Interviewer: The target is an acetyl-CoA sensor PanZ family protein from Oceanospirillales: MPVIVEHIHNPTADDQNDLTKTYNDAPDWLKTAEQAGQWMTDILSSSETALYAGRFNDRLIAAAVVQKSESNWHLVWLNVRSVTRDRCVGRRIISELQRMANEHDCSLSAEKPADQQVVEKFPSYLKELMAY

The starting nanobody, numbered sequentially, is: QVQLVESGGGLVQAGGSLRLSCAASGFTFRPFVMAWYRQAPGKEREWVAAILVVGGSTKYADSVKGRFTISRDNAKNTVYLQMNSLKPEDTAVYYCYVLNGGGYWGQGTQVTVSA

Predicted structure:
């Protein structure tokens, strides 16, 4: 069953609920706002950021945030819900972001942390993108 | 090249205040999250405060809520940590951190709070 990756512009109430669960389930270092609603509002209201989500069986199970430039989509946030987490969902999201970036003549990137111990805590699919 | 330059650390008496600054440069994209961490001797580095640069949402560790305020100047790509009502327990090296896909650390600045 494929995960459908969508650009989220105006989430429905149900989608907002799913995105809230995805945010709240993220590791502490990714939860940088007191409330998921603040996080969503900040991202959706900015012209330089775009929110993408993975849909599976009509529910959002993952979210990613991209900062876009004329030539690059920079992945700045990614989480897959823990109750449905496996490496295939994360790889699917990154693969689809890469395809969509390529369609816009853009590359997809993420920055590698300088501290190797921090890198070891990341999911393998994110580490692969960070390698180049 | 990405650079994070921290300043504002020092020695202060309990109950006093300090303001830390961290200037970020060399990023292709504006930082997504800027945060402060701290590390006391013999302890693990712990998160203190963060600001989501887009829109300005903030979050604080329970141990500093009401005493510390994180803010930023978007034009300067600089984040500040205003530390009030300082306690000896706040003594640590304070690190600026930027999340922009991957993470970057500053060199750290020492804060020492005497009793």
């Amino acid at each position: 069953m494929p995960v459908i990756v969508e650009h989220i512009h105006n989430p429905t109430a149900d989608d907002q609920n799913d995105l809230t669960k995805t945010y709240n389930d993220a590791p502490d270092w990714l939860k940088t706002a007191e409330q998921a609603g603040q996080w969503m509002t900040d991202i959706l209201s900015s012209s330089e950021t775009a929110l993408y989500a993975g849909r599976f069986n009509d529910r959002l199970i993952a979210a990613a945030v991209v900062q876009k430039s004329e030539s690059n989509w920079h992945l700045v946030w990614l989480n897959v819900r823990s109750v449905t987490r496996d490496r295939c969902v994360g790889r699917r999201i990154i693969s689809e972001l890469q395809r969509m970036a390529n369609e816009h003549d853009c590359s997809l990137s993420a920055e590698k942390p300088a501290d190797q111990q921090v890198v070891e805590k990341f999911p393998s699919y994110l580490k692969e993108l960070m390698a180049y | 090249q990405v650079q994070l330059v921290e300043s504002g650390g020092g020695l202060v008496q309990a109950g006093g205040s300090l303001r830390l600054s961290c200037a970020a440069s060399g990023f292709t994209f504006r930082p997504f999250v800027m945060a402060w961490y701290r590390q006391a001797p013999g302890k693990e580095r712990e998160w203190v405060a963060a600001i989501l640069v887009v829109g300005g949402s903030t979050k604080y560790a329970d141990s500093v809520k009401g005493r510390f305020t994180i803010s930023r100047d978007n034009a300067k790509n600089t984040v500040y940590l205003q530390m009030n009502s300082l306690k000896p327990e706040d003594t640590a090296v304070y690190y600026c951190y930027v999340l922009n896909g991957g993470g970057y650390w500053g060199q750290g600045t020492q804060v020492t709070v005497s009793a």

Designer: Every structure and binding effect here is a computational prediction, with no experimental measurement behind it.

Interviewer: Were the binder to carry G103L in CDR3, how would it fare?

Designer: Far better, by prediction, so this becomes the parent sequence. Glycine offers only a backbone hydrogen bond to target A114. Leucine gives that up but packs against target W29, V118 and F122, while binder V54 and L99 also gain contacts. Covering that hydrophobic patch probably outweighs the lost bond.

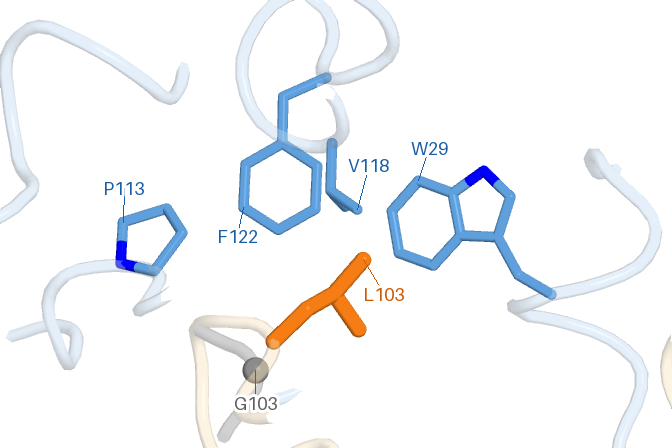
G103L beside target W29, V118 and F122, with the old side chain gray, the new one orange and target residues blue. Here and below, any dashes link polar atoms that lie close in one sampled model; the text counts only contacts that most of the models share.

Interviewer: What consequence does V54N, in CDR2, have for binding?

Designer: Predicted binding becomes much weaker. Valine rests against target D42, E48 and T49, whereas the asparagine variant has no reliable placement. Despite the polar surroundings, a compact nonpolar side chain seems to fit better.

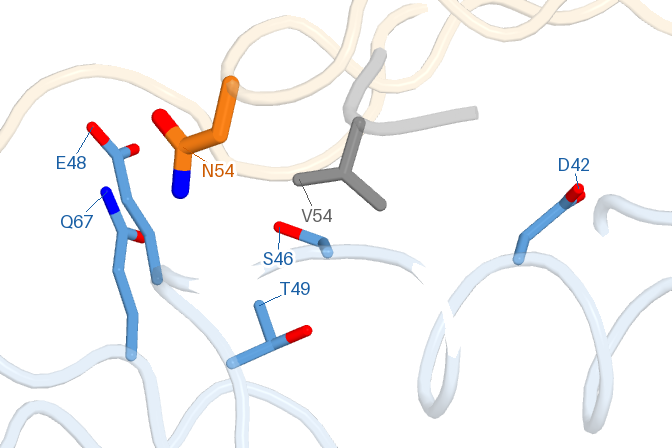
V54N with target D42, E48 and T49.

Interviewer: Is its neighbour's change, G55M, favourable or unfavourable?

Designer: Strongly unfavourable in the prediction. Glycine only grazes target D42, yet with methionine the complex becomes uncertain. The loop may need glycine's backbone freedom or lack room for a side chain.

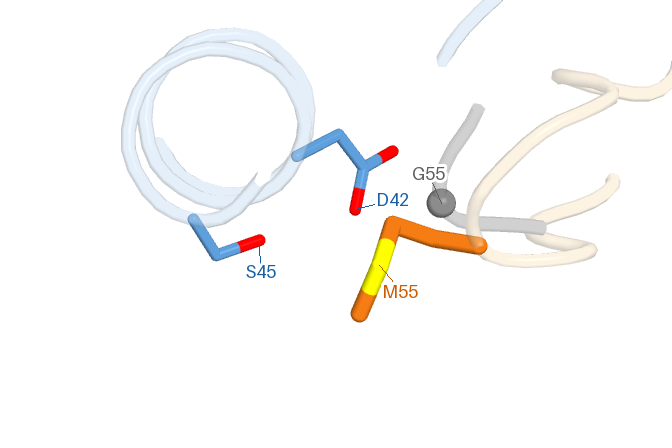
G55M with target D42 and S45.

Interviewer: Would L99F, in CDR3, count as affinity-maturing?

Designer: No, it erodes predicted affinity. Leucine touches target W29, and phenylalanine adds L30 and V76. Binder T28, Y37 and W47 gain contacts too, but binder K59 loses its hydrogen bond to the target K31 backbone. That loss may matter, though the contacts don't clearly explain the decline.

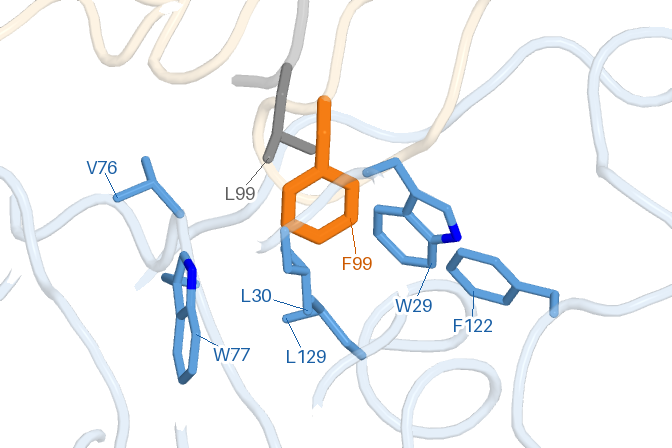
L99F with target W29, L30 and V76.

Interviewer: How would a binder with K59D in CDR2 compare with the parent sequence?

Designer: It is expected to do far worse, with no dependable binding orientation. Lysine hydrogen-bonds to the target K31 backbone and lies along T32, A33 and E34. Aspartate is shorter, cannot donate that bond and probably repels target E34.

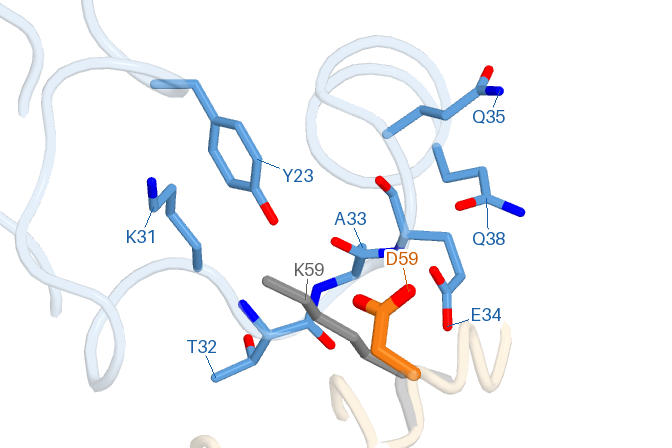
K59D laid onto the earlier design's pose, with target K31, T32, A33 and E34.

Interviewer: What does F29Q, in CDR1, do to binding?

Designer: Modelled binding weakens. Phenylalanine packs against target N72 and H74, while glutamine merely brushes these and their neighbours. Binder L99 also loses contact with target W29. A flat ring appears to sit here better than a flexible polar chain.

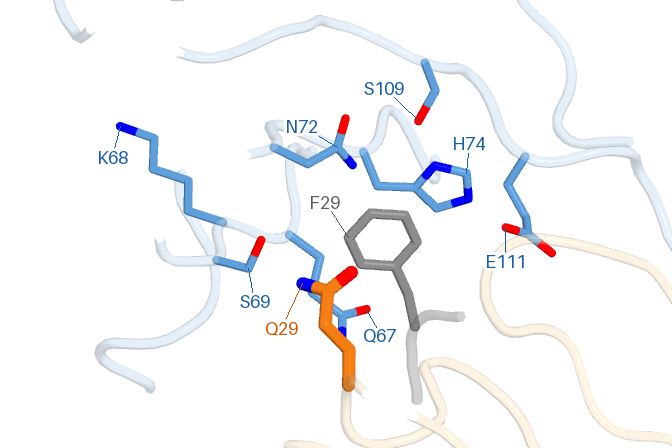
F29Q with target Q67, K68, S69, N72 and H74.

Interviewer: Is F29Y favourable or unfavourable?

Designer: Favourable, as computed, and it joins the parent sequence. Tyrosine preserves the ring's packing on target N72 and H74 and adds a hydrogen bond to N72. Its hydroxyl plausibly suits this polar edge.

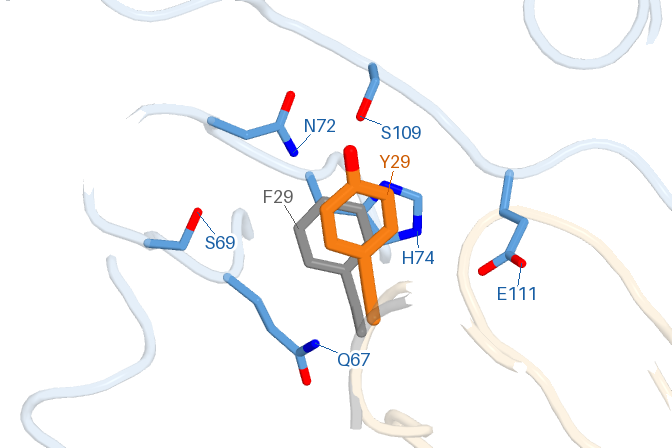
F29Y with target N72 and H74.

Interviewer: Does F27N, also in CDR1, mature affinity?

Designer: No, predicted affinity falls sharply, and the binder's position becomes uncertain. Binder F27 has no consistent contact with the target, so direct contacts don't explain this. Its ring may brace CDR1 from within.

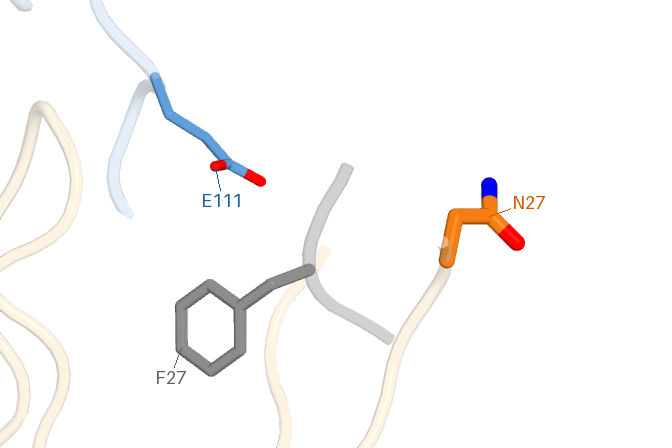
F27N laid onto the earlier design's pose, with target E111.

Interviewer: Suppose the binder carries V33R in CDR1. How does it fare?

Designer: Far worse, the prediction says. Like valine, arginine touches target T32, and it adds a hydrogen bond to the target W29 backbone. But the binder shifts. Although its S57 gains contact with target A33, its V54, K59 and N100 lose their interactions with target D42, K31 and H74, respectively. Arginine seems too large for this spot.

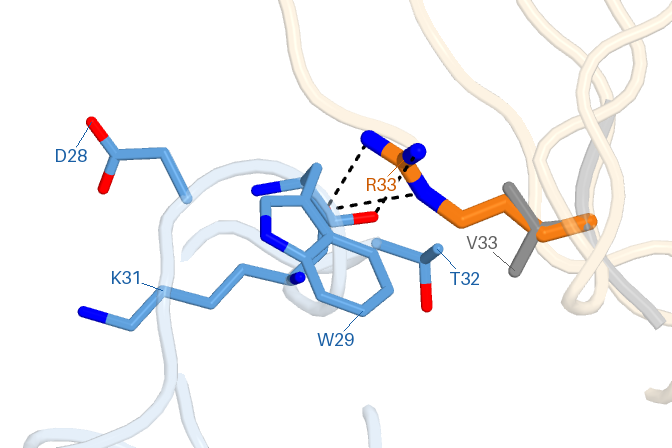
V33R with target W29, K31 and T32.

Interviewer: What is the effect of L103W on binding?

Designer: Binding is predicted to weaken. Tryptophan keeps leucine's contacts with target W29 and F122 and also reaches P113, V118 and V119, while binder V54 picks up target E48. The added contacts don't account for the drop; perhaps the rigid ring fits less comfortably than leucine.

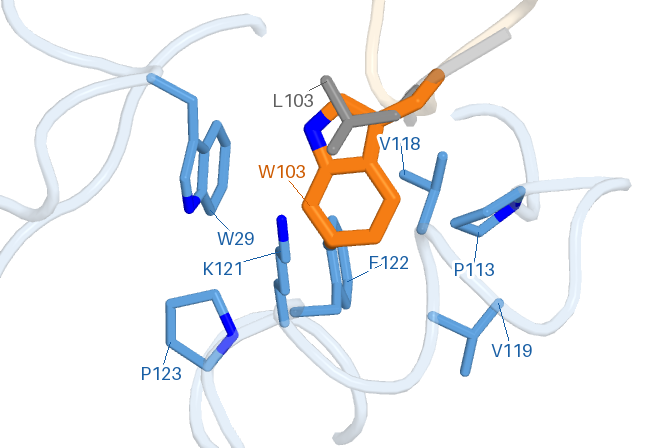
L103W with target W29, P113, V118, V119 and F122.

Interviewer: Does S57G, in CDR2, help or hurt?

Designer: It is computed to hurt greatly. Serine hydrogen-bonds to target D42 through both backbone and side chain, and glycine retains only the backbone bond. The hydroxyl looks like an important partner for that carboxylate, though glycine may also loosen the loop.

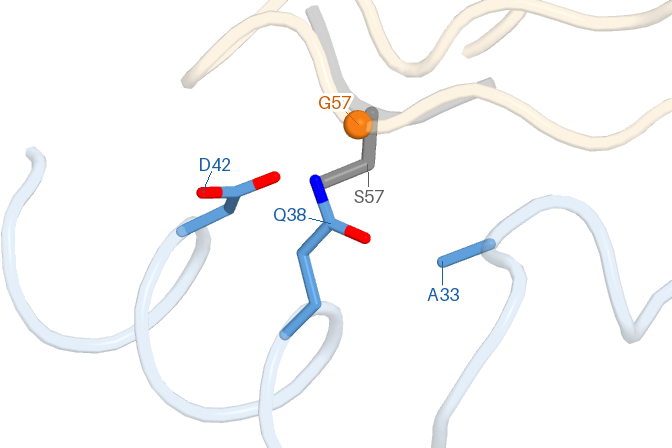
S57G with target A33, Q38 and D42.

Interviewer: Would Y29E be considered affinity-maturing?

Designer: No, expected affinity drops steeply. Tyrosine packs on target N72 and H74 and bonds to N72, but glutamate yields no trustworthy complex. As with glutamine, the ring is gone, and negative charge near target E111 may add to the cost.

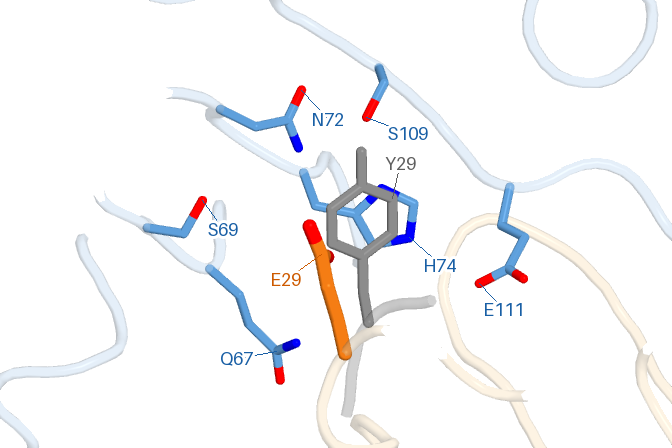
Y29E laid onto the earlier design's pose, with target N72, H74 and E111.

Interviewer: With R30Y in CDR1, how would the binder compare?

Designer: Far worse in the prediction, with no convincing placement. Arginine packs against target E48, forms a salt bridge with it and bonds through its backbone to target Q67. Tyrosine cannot supply the positive charge, which is the likely problem.

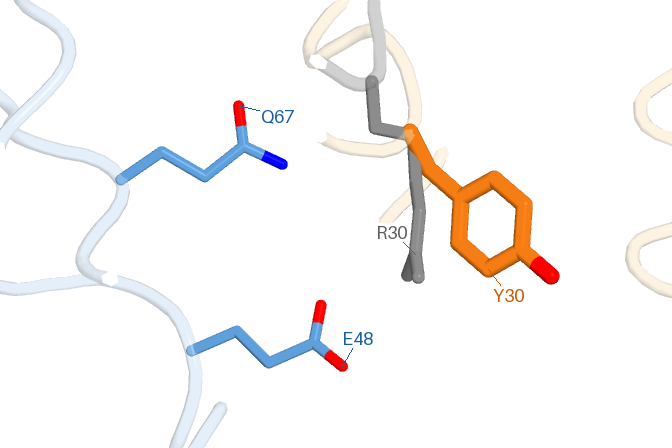
R30Y with target E48 and Q67.

Interviewer: What consequence does L99F have now that the parent sequence carries Y29?

Designer: Essentially none; predicted binding is about the same, and leucine stays. Phenylalanine trades target W29 for L30, and binder Y29 stops packing on target N72. This change was harmful earlier, so its effect may depend on context, but the ring alone helps in neither case.

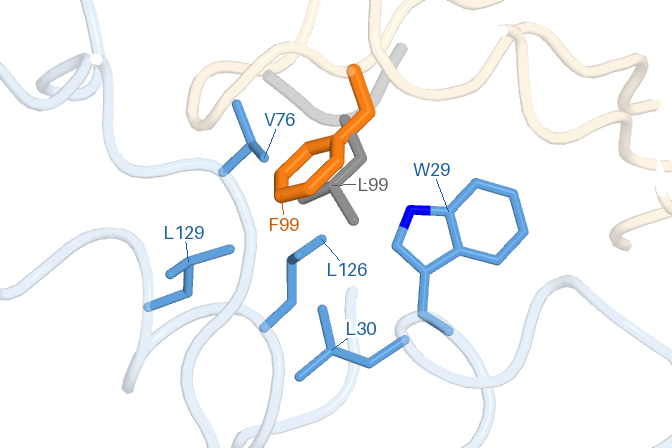
L99F with target W29, L30 and V76.

Interviewer: Is L99Y favourable or unfavourable?

Designer: It is predicted to be favourable and enters the parent sequence. Tyrosine keeps leucine's contact with target W29, adds L30 and V76, and hydrogen-bonds to the V76 backbone, although binder Y29 loses its packing on target N72. Since phenylalanine brings no gain, the hydroxyl probably makes the difference by anchoring the ring.

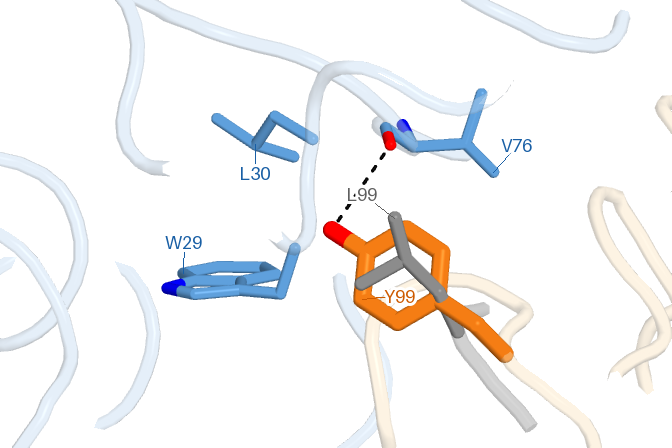
L99Y with target W29, L30 and V76.

Interviewer: Would V33A count as an affinity-maturing change?

Designer: No, modelled affinity stays roughly flat, and valine is kept. Both side chains touch target T32. Taken with the arginine result, this suggests that being small matters more here than exact shape.

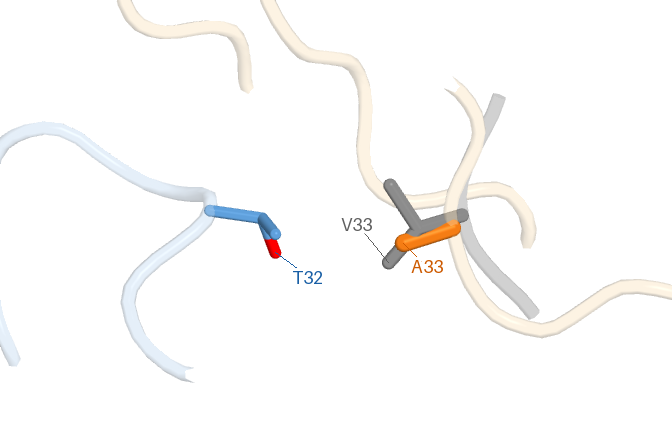
V33A with target T32.

Interviewer: Were the binder to carry Y99R, how would it do?

Designer: Likely worse than the parent sequence, as predicted. Arginine touches target W29 and E111 but gives up tyrosine's packing on L30 and V76 and its bond to the V76 backbone. Binder Y29 gains a hydrogen bond to target S109, while binder N100 loses one to target H74. A flexible charged chain seems a poor substitute in this largely nonpolar site.

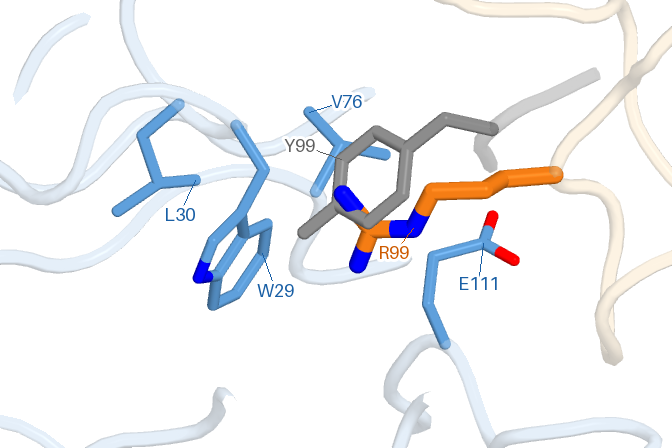
Y99R with target W29, L30, V76 and E111.

Interviewer: Which design comes out best overall?

Designer: The one carrying F29Y/L99Y/G103L, whose interface is confidently modelled and which is predicted to bind far better than the start: QVQLVESGGGLVQAGGSLRLSCAASGFTYRPFVMAWYRQAPGKEREWVAAILVVGGSTKYADSVKGRFTISRDNAKNTVYLQMNSLKPEDTAVYYCYVYNGGLYWGQGTQVTVSA

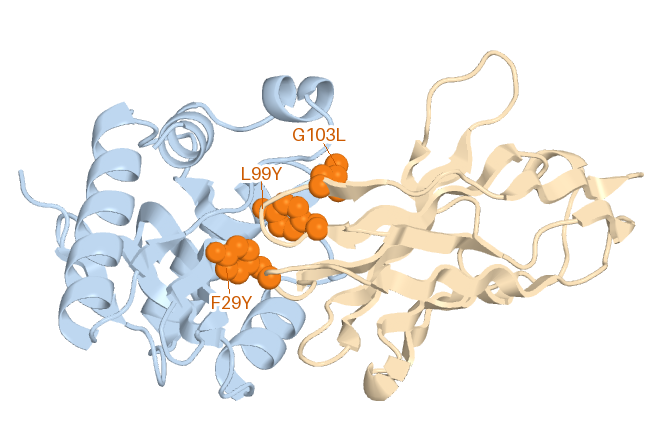
The final complex, with the target pale blue, the binder pale orange and the side chains that differ from the start as orange spheres.

Interviewer: What does this target want from a binder?

Designer: In CDR3, the predictions favor leucine at 103, on the hydrophobic patch around target V118, and tyrosine at 99, covering target W29, L30 and V76 while bonding to the V76 backbone. In CDR1 they favor an aromatic ring at 29 against target H74, preferably tyrosine, although its bond to target N72 is absent from the final model. They also favor arginine at 30 for target E48 and a small residue at 33. In CDR2 they favor valine at 54 and serine at 57 against target D42, and lysine at 59 along target K31 to E34.

Binder F32 packs on target I43, V65, Q67, V76 and W77, and binder L52, Y60, K65, N100 and Y104 add further contacts, but no round tests them.

The predictions argue against acidic residues at binder 29 or 59, arginine at 33 or 99, and tryptophan at 103. They also favor keeping binder F27 and G55, which may shape their loops despite making little or no contact. Throughout, a side chain that suits its site and preserves nearby interactions tends to do better than one that simply touches more of the target.